The binder covers a mostly helical surface of a Rhodospirillales methylated-DNA--protein-cysteine methyltransferase, where alanines and leucines lie among charged and polar side chains, together with nearby loops and the target's C-terminal stretch. The binder is a nanobody with three binding loops, CDR1 to CDR3. All structures and outcomes here are computed predictions, and none has been measured in an assay.

Target sequence: MARLSIDSPLGPLMLTGDGSALTSVGWGRFDHDEPDAVLIETARQLEAYFAGRLHRFDLPLKPAGTPFRQSVWDAMLAIPYGGTATYGGMAKLLSSAPRAVGGACGANPIPIIIPCHRVLASGGAPGGYSGHGGLDTKAWLLALERRHAGPANSSRGQGNGAAAEQFALL

Starting nanobody: QVQLQESGGGLVQAGGSLRLSCKASGIVTRLDLMTWYRQAPGKERELVALIFSLGTTKTVDSVKGRFTISRDNVQNTVYLEMNNLKPEDTAVYYCNALNVQERLSYWGQGTQVTVSS

Predicted starting complex, target first:
Amino acid sequence: MARLSIDSPLGPLMLTGDGSALTSVGWGRFDHDEPDAVLIETARQLEAYFAGRLHRFDLPLKPAGTPFRQSVWDAMLAIPYGGTATYGGMAKLLSSAPRAVGGACGANPIPIIIPCHRVLASGGAPGGYSGHGGLDTKAWLLALERRHAGPANSSRGQGNGAAAEQFALL
Amino acid sequence: QVQLQESGGGLVQAGGSLRLSCKASGIVTRLDLMTWYRQAPGKERELVALIFSLGTTKTVDSVKGRFTISRDNVQNTVYLEMNNLKPEDTAVYYCNALNVQERLSYWGQGTQVTVSS
Repeated sequence: MARLSIDSPLGPLMLTGDGSALTSVGWGRFDHDEPDAVLIETARQLEAYFAGRLHRFDLPLKPAGTPFRQSVWDAMLAIPYGGTATYGGMAKLLSSAPRAVGGACGANPIPIIIPCHRVLASGGAPGGYSGHGGLDTKAWLLALERRHAGPANSSRGQGNGAAAEQFALL
Repeated sequence: QVQLQESGGGLVQAGGSLRLSCKASGIVTRLDLMTWYRQAPGKERELVALIFSLGTTKTVDSVKGRFTISRDNVQNTVYLEMNNLKPEDTAVYYCNALNVQERLSYWGQGTQVTVSS
């Protein structure tokens, strides 16, 4: 099992992988690191993310969990940087209930990169956050993203339609 | 600029099968959500199936158990396997791909599926 500890504005982070993919992000430090290429690249992207320079992670991910929980985490990856979704909206999309979606959010094994911090309760209320620091960490991540979210990069890769319909699915 | 091209449509008898393909070409960035829609004559376009980055799928109830969506991220292609086809499945089928970072989507031109009784 590959492992790497890194510093971050949220304190030290523990990265684990299986040789081909990132499997978890936790808080703390390993006694001894044994990184692989995936974890080294993860560290590079996390550094760029915390600096506000990276808005989308490009990493192989293998979050362990039930099929339902994996479906929630996969749907989270479609929530744009600086944007949000609701537990209710995601529950409707996945033919589930907001409480079940909330449980899956709390069980997210790869926080920050799988953006459970972007999922809010109705009316914009923060809901919960199971990561270290709780709601303070969630608020910090949302503020970072809001501060560095610019207008869409429409001059790069223009589509033949606006994405509003597809985001409404979330 | 990403371009989507659907193929695999045609005329088929009820109970038959078709496999639709949607190939993305051009300057292809990561496509985060890929979706099949359909539009029957005189009806609004409706969602059929979608697939997320890590392979999670959703199909609407009317085609559940009969249609399967899949994707090949190396070839930038999404598929729709359609089994046990019914006349009510007759429609133009459209592929859509979402780039989350750009907040833009791409639509194909559509492929006709006609299911005879």

Residues are numbered sequentially along each chain, without an antibody numbering scheme. Every mutation is in the binder, and each mutant is built on and compared with the best design so far.

## Mutant 1: F52V

F52 in CDR2 rests against target residues D74, A75, A78, L93 and L170. With F52V in place, the binder is predicted to bind far worse. No reliable bound structure emerges, but valine is probably too short to span the largely nonpolar patch that the ring covers.

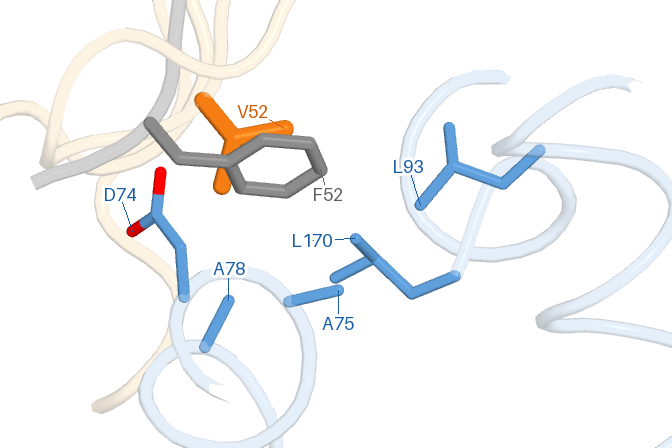
F52V beside target D74, A75, A78, L93 and L170, with the old side chain gray, the new one orange and target residues blue. Each close-up shows one of several predicted models, with close polar atoms joined by dashes; a bond that most other predictions lack is treated as absent in the text.

## Mutant 2: L50I

L50 in CDR2 only grazes target L93 and L169. The L50I mutation roughly preserves predicted binding and is not kept. Isoleucine still brushes L93, suggesting that a similar nonpolar side chain serves equally at this marginal contact. Elsewhere, binder Y37 loses target E165, and binder F52 loses target A78 and L170.

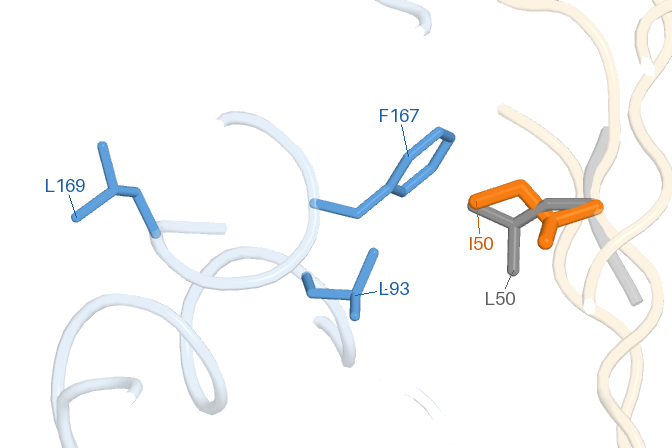
L50I beside target L93, F167 and L169.

## Mutant 3: L50R

L50R puts a charge on the same position, near target L93 and L169. This lowers predicted affinity. Arginine lightly touches target L93 and Q166, and the contacts lost elsewhere match those of L50I, so they do not explain the difference. A long, charged side chain without an acidic partner may be costly here.

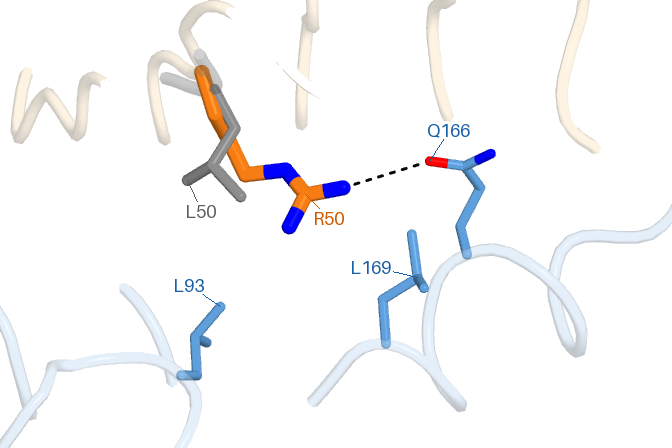
L50R beside target L93, Q166 and L169.

## Mutant 4: R30W

R30 in CDR1 lies against target R56 and hydrogen-bonds to it through the backbone, despite their like charges. R30W is computed to leave binding about unchanged and is not kept. Tryptophan still rests on R56, so relief of repulsion may offset the lost backbone bond. Binder K58 also loses its hydrogen bond to target S95.

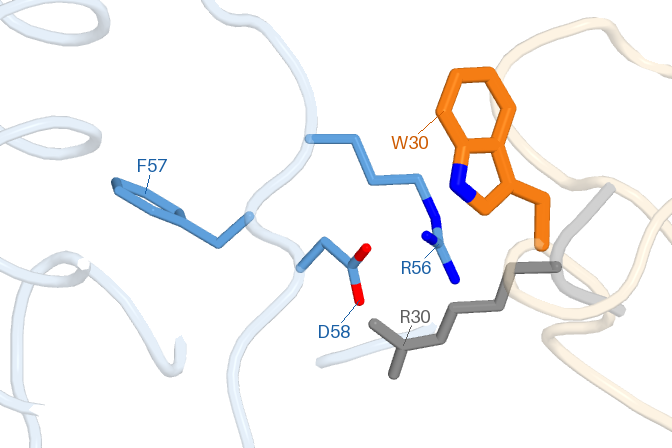
R30W beside target R56, F57 and D58.

## Mutant 5: D32L

D32 in CDR1 forms a salt bridge with target R56. Given D32L, the mutant is expected to fall short of the best design so far. Leucine hardly reaches R56 and cannot pair with its charge, which is the likely cause. Binder R30 also stops packing against R56, and framework residues Y37 and R45 lose target E165.

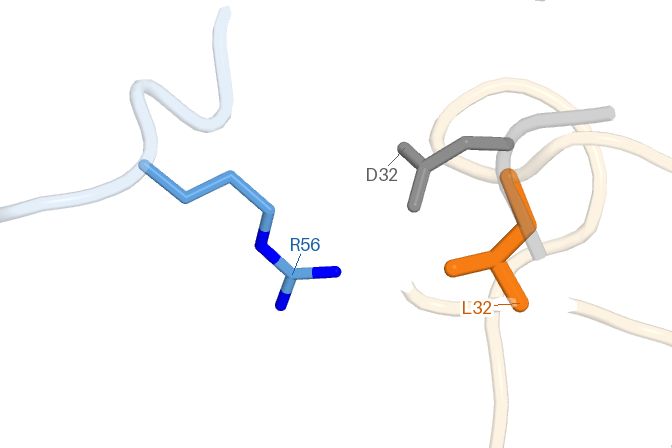
D32L beside target R56.

## Mutant 6: L54N

L54 in CDR2 nestles among target P63, D74 and L77, with its backbone hydrogen-bonded to D74. With L54N in place, modelled binding is far worse. The mutant cannot be placed on the target with confidence; a polar amide presumably suits the proline and leucine surface poorly.

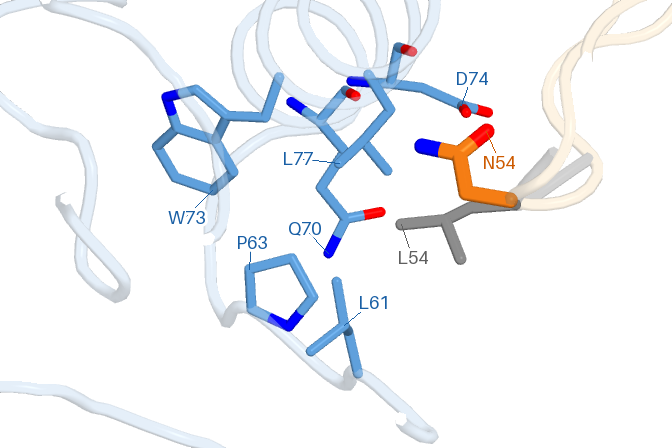
L54N laid onto the earlier design's pose, beside target L61, P63, D74 and L77.

## Mutant 7: L104P

L104 in CDR3 leans on target Q158 and G159. The L104P mutation loosens predicted binding. Proline makes no lasting target contact, binder Y37 and R45 lose target E165, and binder F52 loses target L170. Proline restricts the backbone and removes its amide hydrogen, which may distort CDR3.

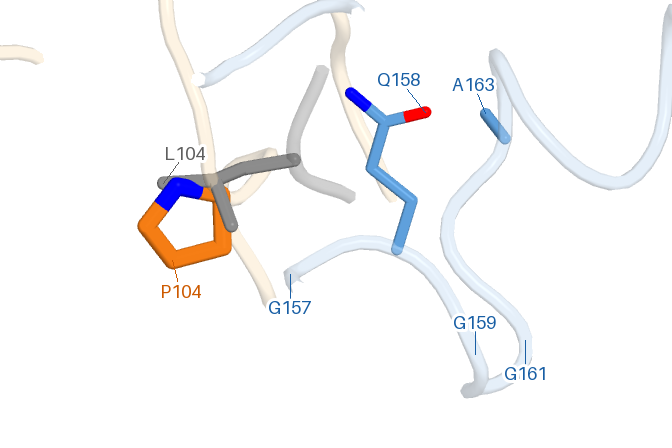
L104P beside target G157, Q158 and G159.

## Mutant 8: L104R

L104R replaces the same leucine, next to target Q158 and G159, with a flexible, charged residue. Predicted affinity stays about level, and leucine is retained. Arginine keeps the Q158 contact, although binder R45 loses target E165 and binder R103 loses target F167. The position appears to tolerate charge better than a constrained backbone.

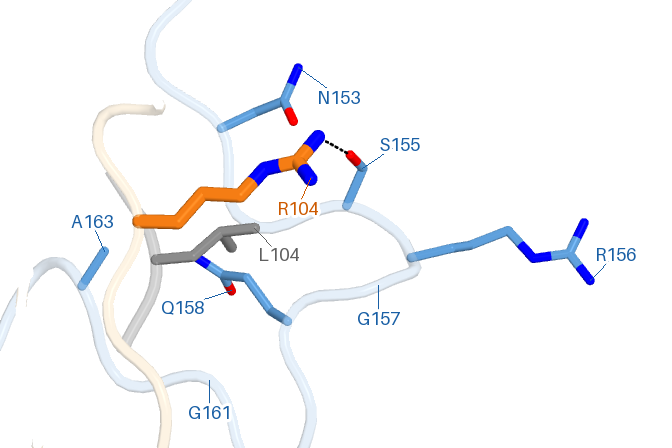
L104R beside target R156, G157 and Q158.

## Mutant 9: T56I

T56 in CDR2 sits against target S71 and D74, hydrogen-bonding to D74 through both backbone and side chain. T56I is predicted to weaken binding greatly. No dependable complex results. Isoleucine lacks the hydroxyl and probably crowds the aspartate with nonpolar bulk.

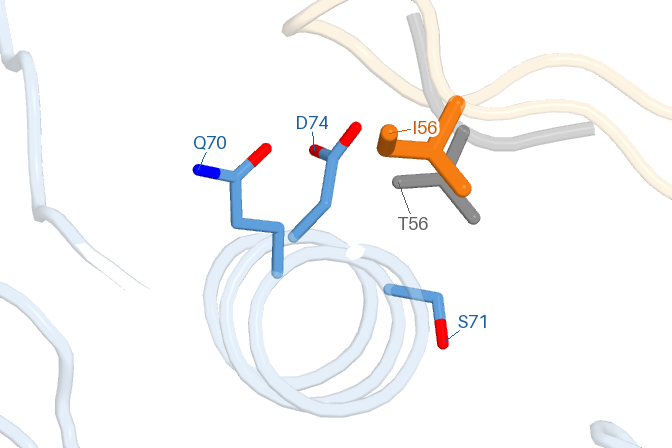
T56I beside target Q70, S71 and D74.

## Mutant 10: Y106I

Y106 in CDR3 lies over target G159. Given Y106I, the mutant is expected to bind less well than the best design so far, still the starting nanobody. Isoleucine only skims target N160, and binder Y37 loses target E165. A flat ring may cover the exposed glycine backbone better than a branched chain.

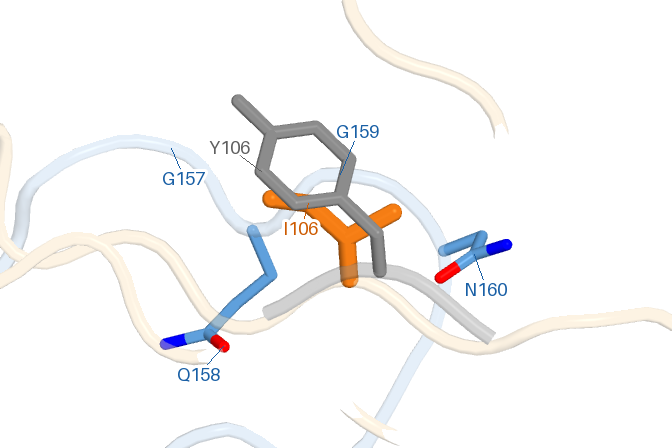
Y106I beside target G159 and N160.

## Mutant 11: T56S

T56S removes a methyl group from the threonine that touches target S71 and hydrogen-bonds to target D74. With it in place, the binder is predicted to bind better, and this becomes the best design so far. Serine keeps all of threonine's contacts. Binder S53 gains a side-chain hydrogen bond to D74 and binder L104 reaches target G157, while binder F52 loses target L170. Taken with T56I, this suggests that a hydroxyl with little bulk lets CDR2 settle around the aspartate.

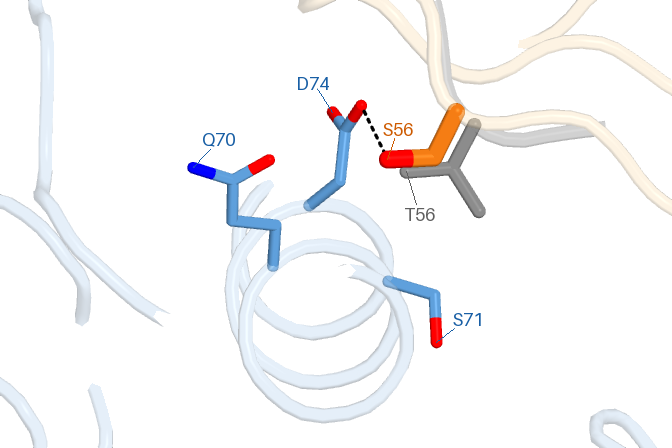
T56S beside target Q70, S71 and D74.

## Mutant 12: L54N

With T56S carried forward, binder L54 contacts target L61, D74 and L77 and keeps its backbone bond to D74. Introduced here, L54N sharply loosens predicted binding. Again no trustworthy pose is found, which supports a need for a nonpolar side chain in both backgrounds.

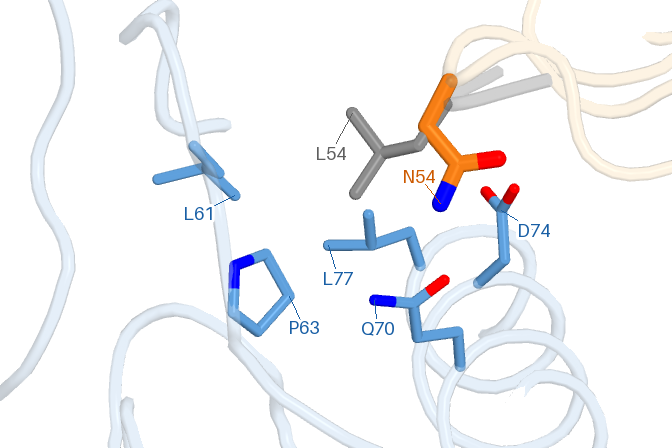
L54N laid onto the earlier design's pose, beside target L61, P63, D74 and L77.

## Mutant 13: D32S

D32S swaps the aspartate paired with target R56 for a small, neutral residue. It lowers predicted affinity. Serine only brushes target L77 and A78, and binder R30 no longer packs against R56. Since polar and nonpolar replacements both fall short, the negative charge is probably what matters.

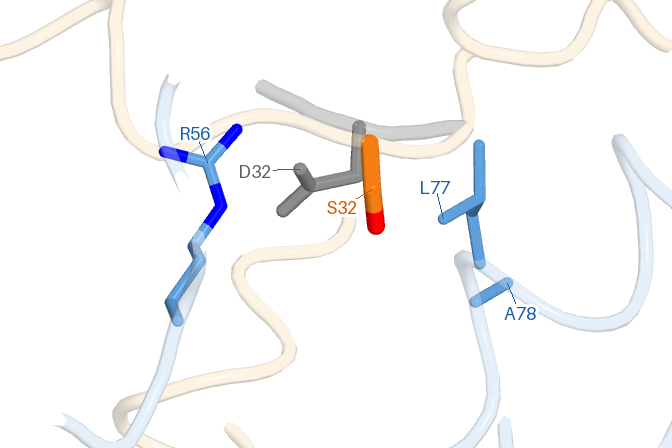
D32S beside target R56, L77 and A78.

## Mutant 14: L98F

L98 in CDR3 now touches A163 and Q166 in the target's C-terminal helix. L98F is predicted to strengthen binding and is carried forward with T56S. Phenylalanine rests on Q166, and binder V100 gains contact with target R56. Binder R45, N96 and S105 respectively lose a salt bridge with target E165 and packing against target Q166 and A163. The contacts do not clearly explain the gain, though the larger ring may reseat CDR3.

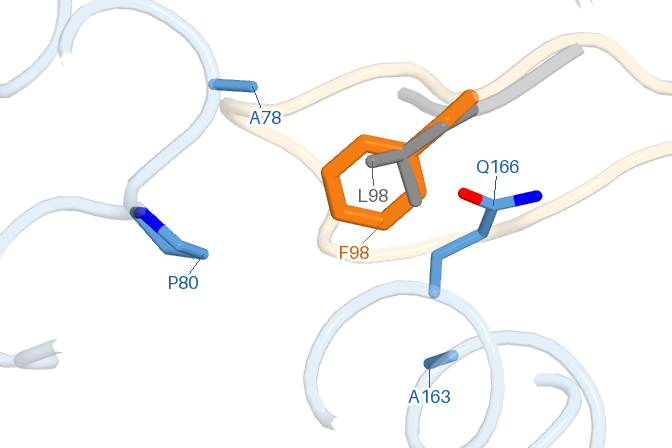
L98F beside target A78, P80, A163 and Q166.

## Mutant 15: Q101E

Q101 in CDR3 lies against target R56. Given Q101E, the mutant is expected to roughly equal the best design so far, and it is not kept. Glutamate retains the contact and adds a salt bridge. Because binder D32 already pairs with R56, a second acid may add little.

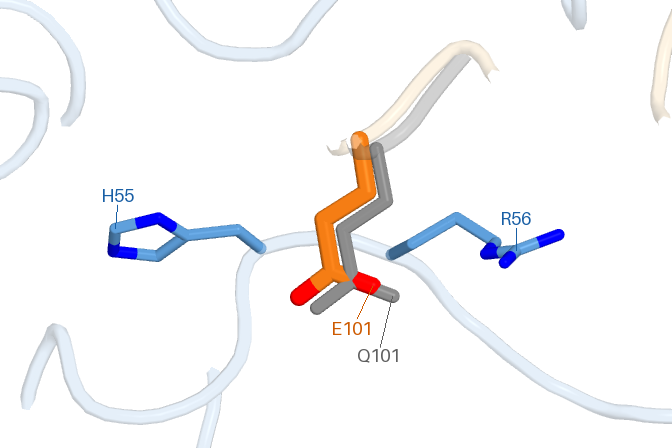
Q101E beside target H55 and R56.

## Mutant 16: K58N

K58 in CDR2 hydrogen-bonds to target S95 and the backbone of target L93. With K58N in place, predicted binding is about the same, so lysine stays. Asparagine makes both bonds and touches target L94, suggesting that the charge is dispensable. Binder Y106 gains target G161, while binder L54 loses target L61 and P63 and binder S105 loses its bond to target A162.

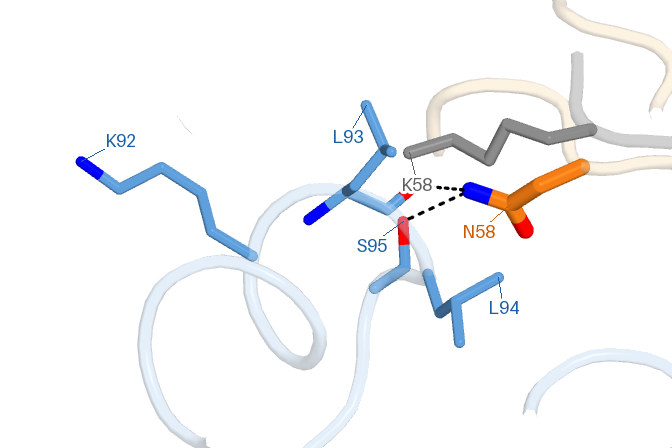
K58N beside target K92, L93, L94 and S95.

## The final design

The best design overall carries T56S and L98F and is predicted to bind far better than the starting nanobody, with a confidently modelled interface.

Final sequence: QVQLQESGGGLVQAGGSLRLSCKASGIVTRLDLMTWYRQAPGKERELVALIFSLGSTKTVDSVKGRFTISRDNVQNTVYLEMNNLKPEDTAVYYCNAFNVQERLSYWGQGTQVTVSS

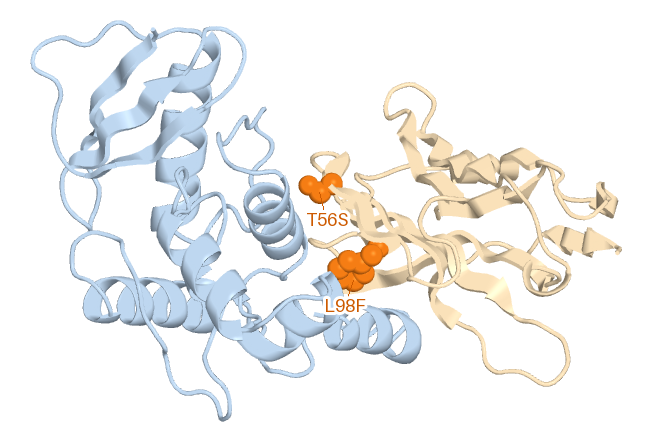
The final complex, with the target pale blue, the binder pale orange and the T56S and L98F side chains as orange spheres.

## What the target wants

The predictions favor a CDR2 that surrounds target D74 with hydrogen bonds from the backbone of binder residues 53 to 56 and from small hydroxyl side chains, with serine preferred at 56. Nonpolar packing flanks these bonds: the binder's F52 ring covers target A75 and L93, and its L54 meets target L61, P63 and L77.

Beyond CDR2, they favor an acid at binder position 32 facing target R56, phenylalanine over leucine at 98, and tyrosine over isoleucine at 106. Binder positions 30, 58 and 101 each accept the one alternative tried, without gain. The binder changes they disfavor are a smaller side chain at 52, a polar one at 54, nonpolar bulk at 56, a neutral residue at 32, arginine at 50 and proline at 104.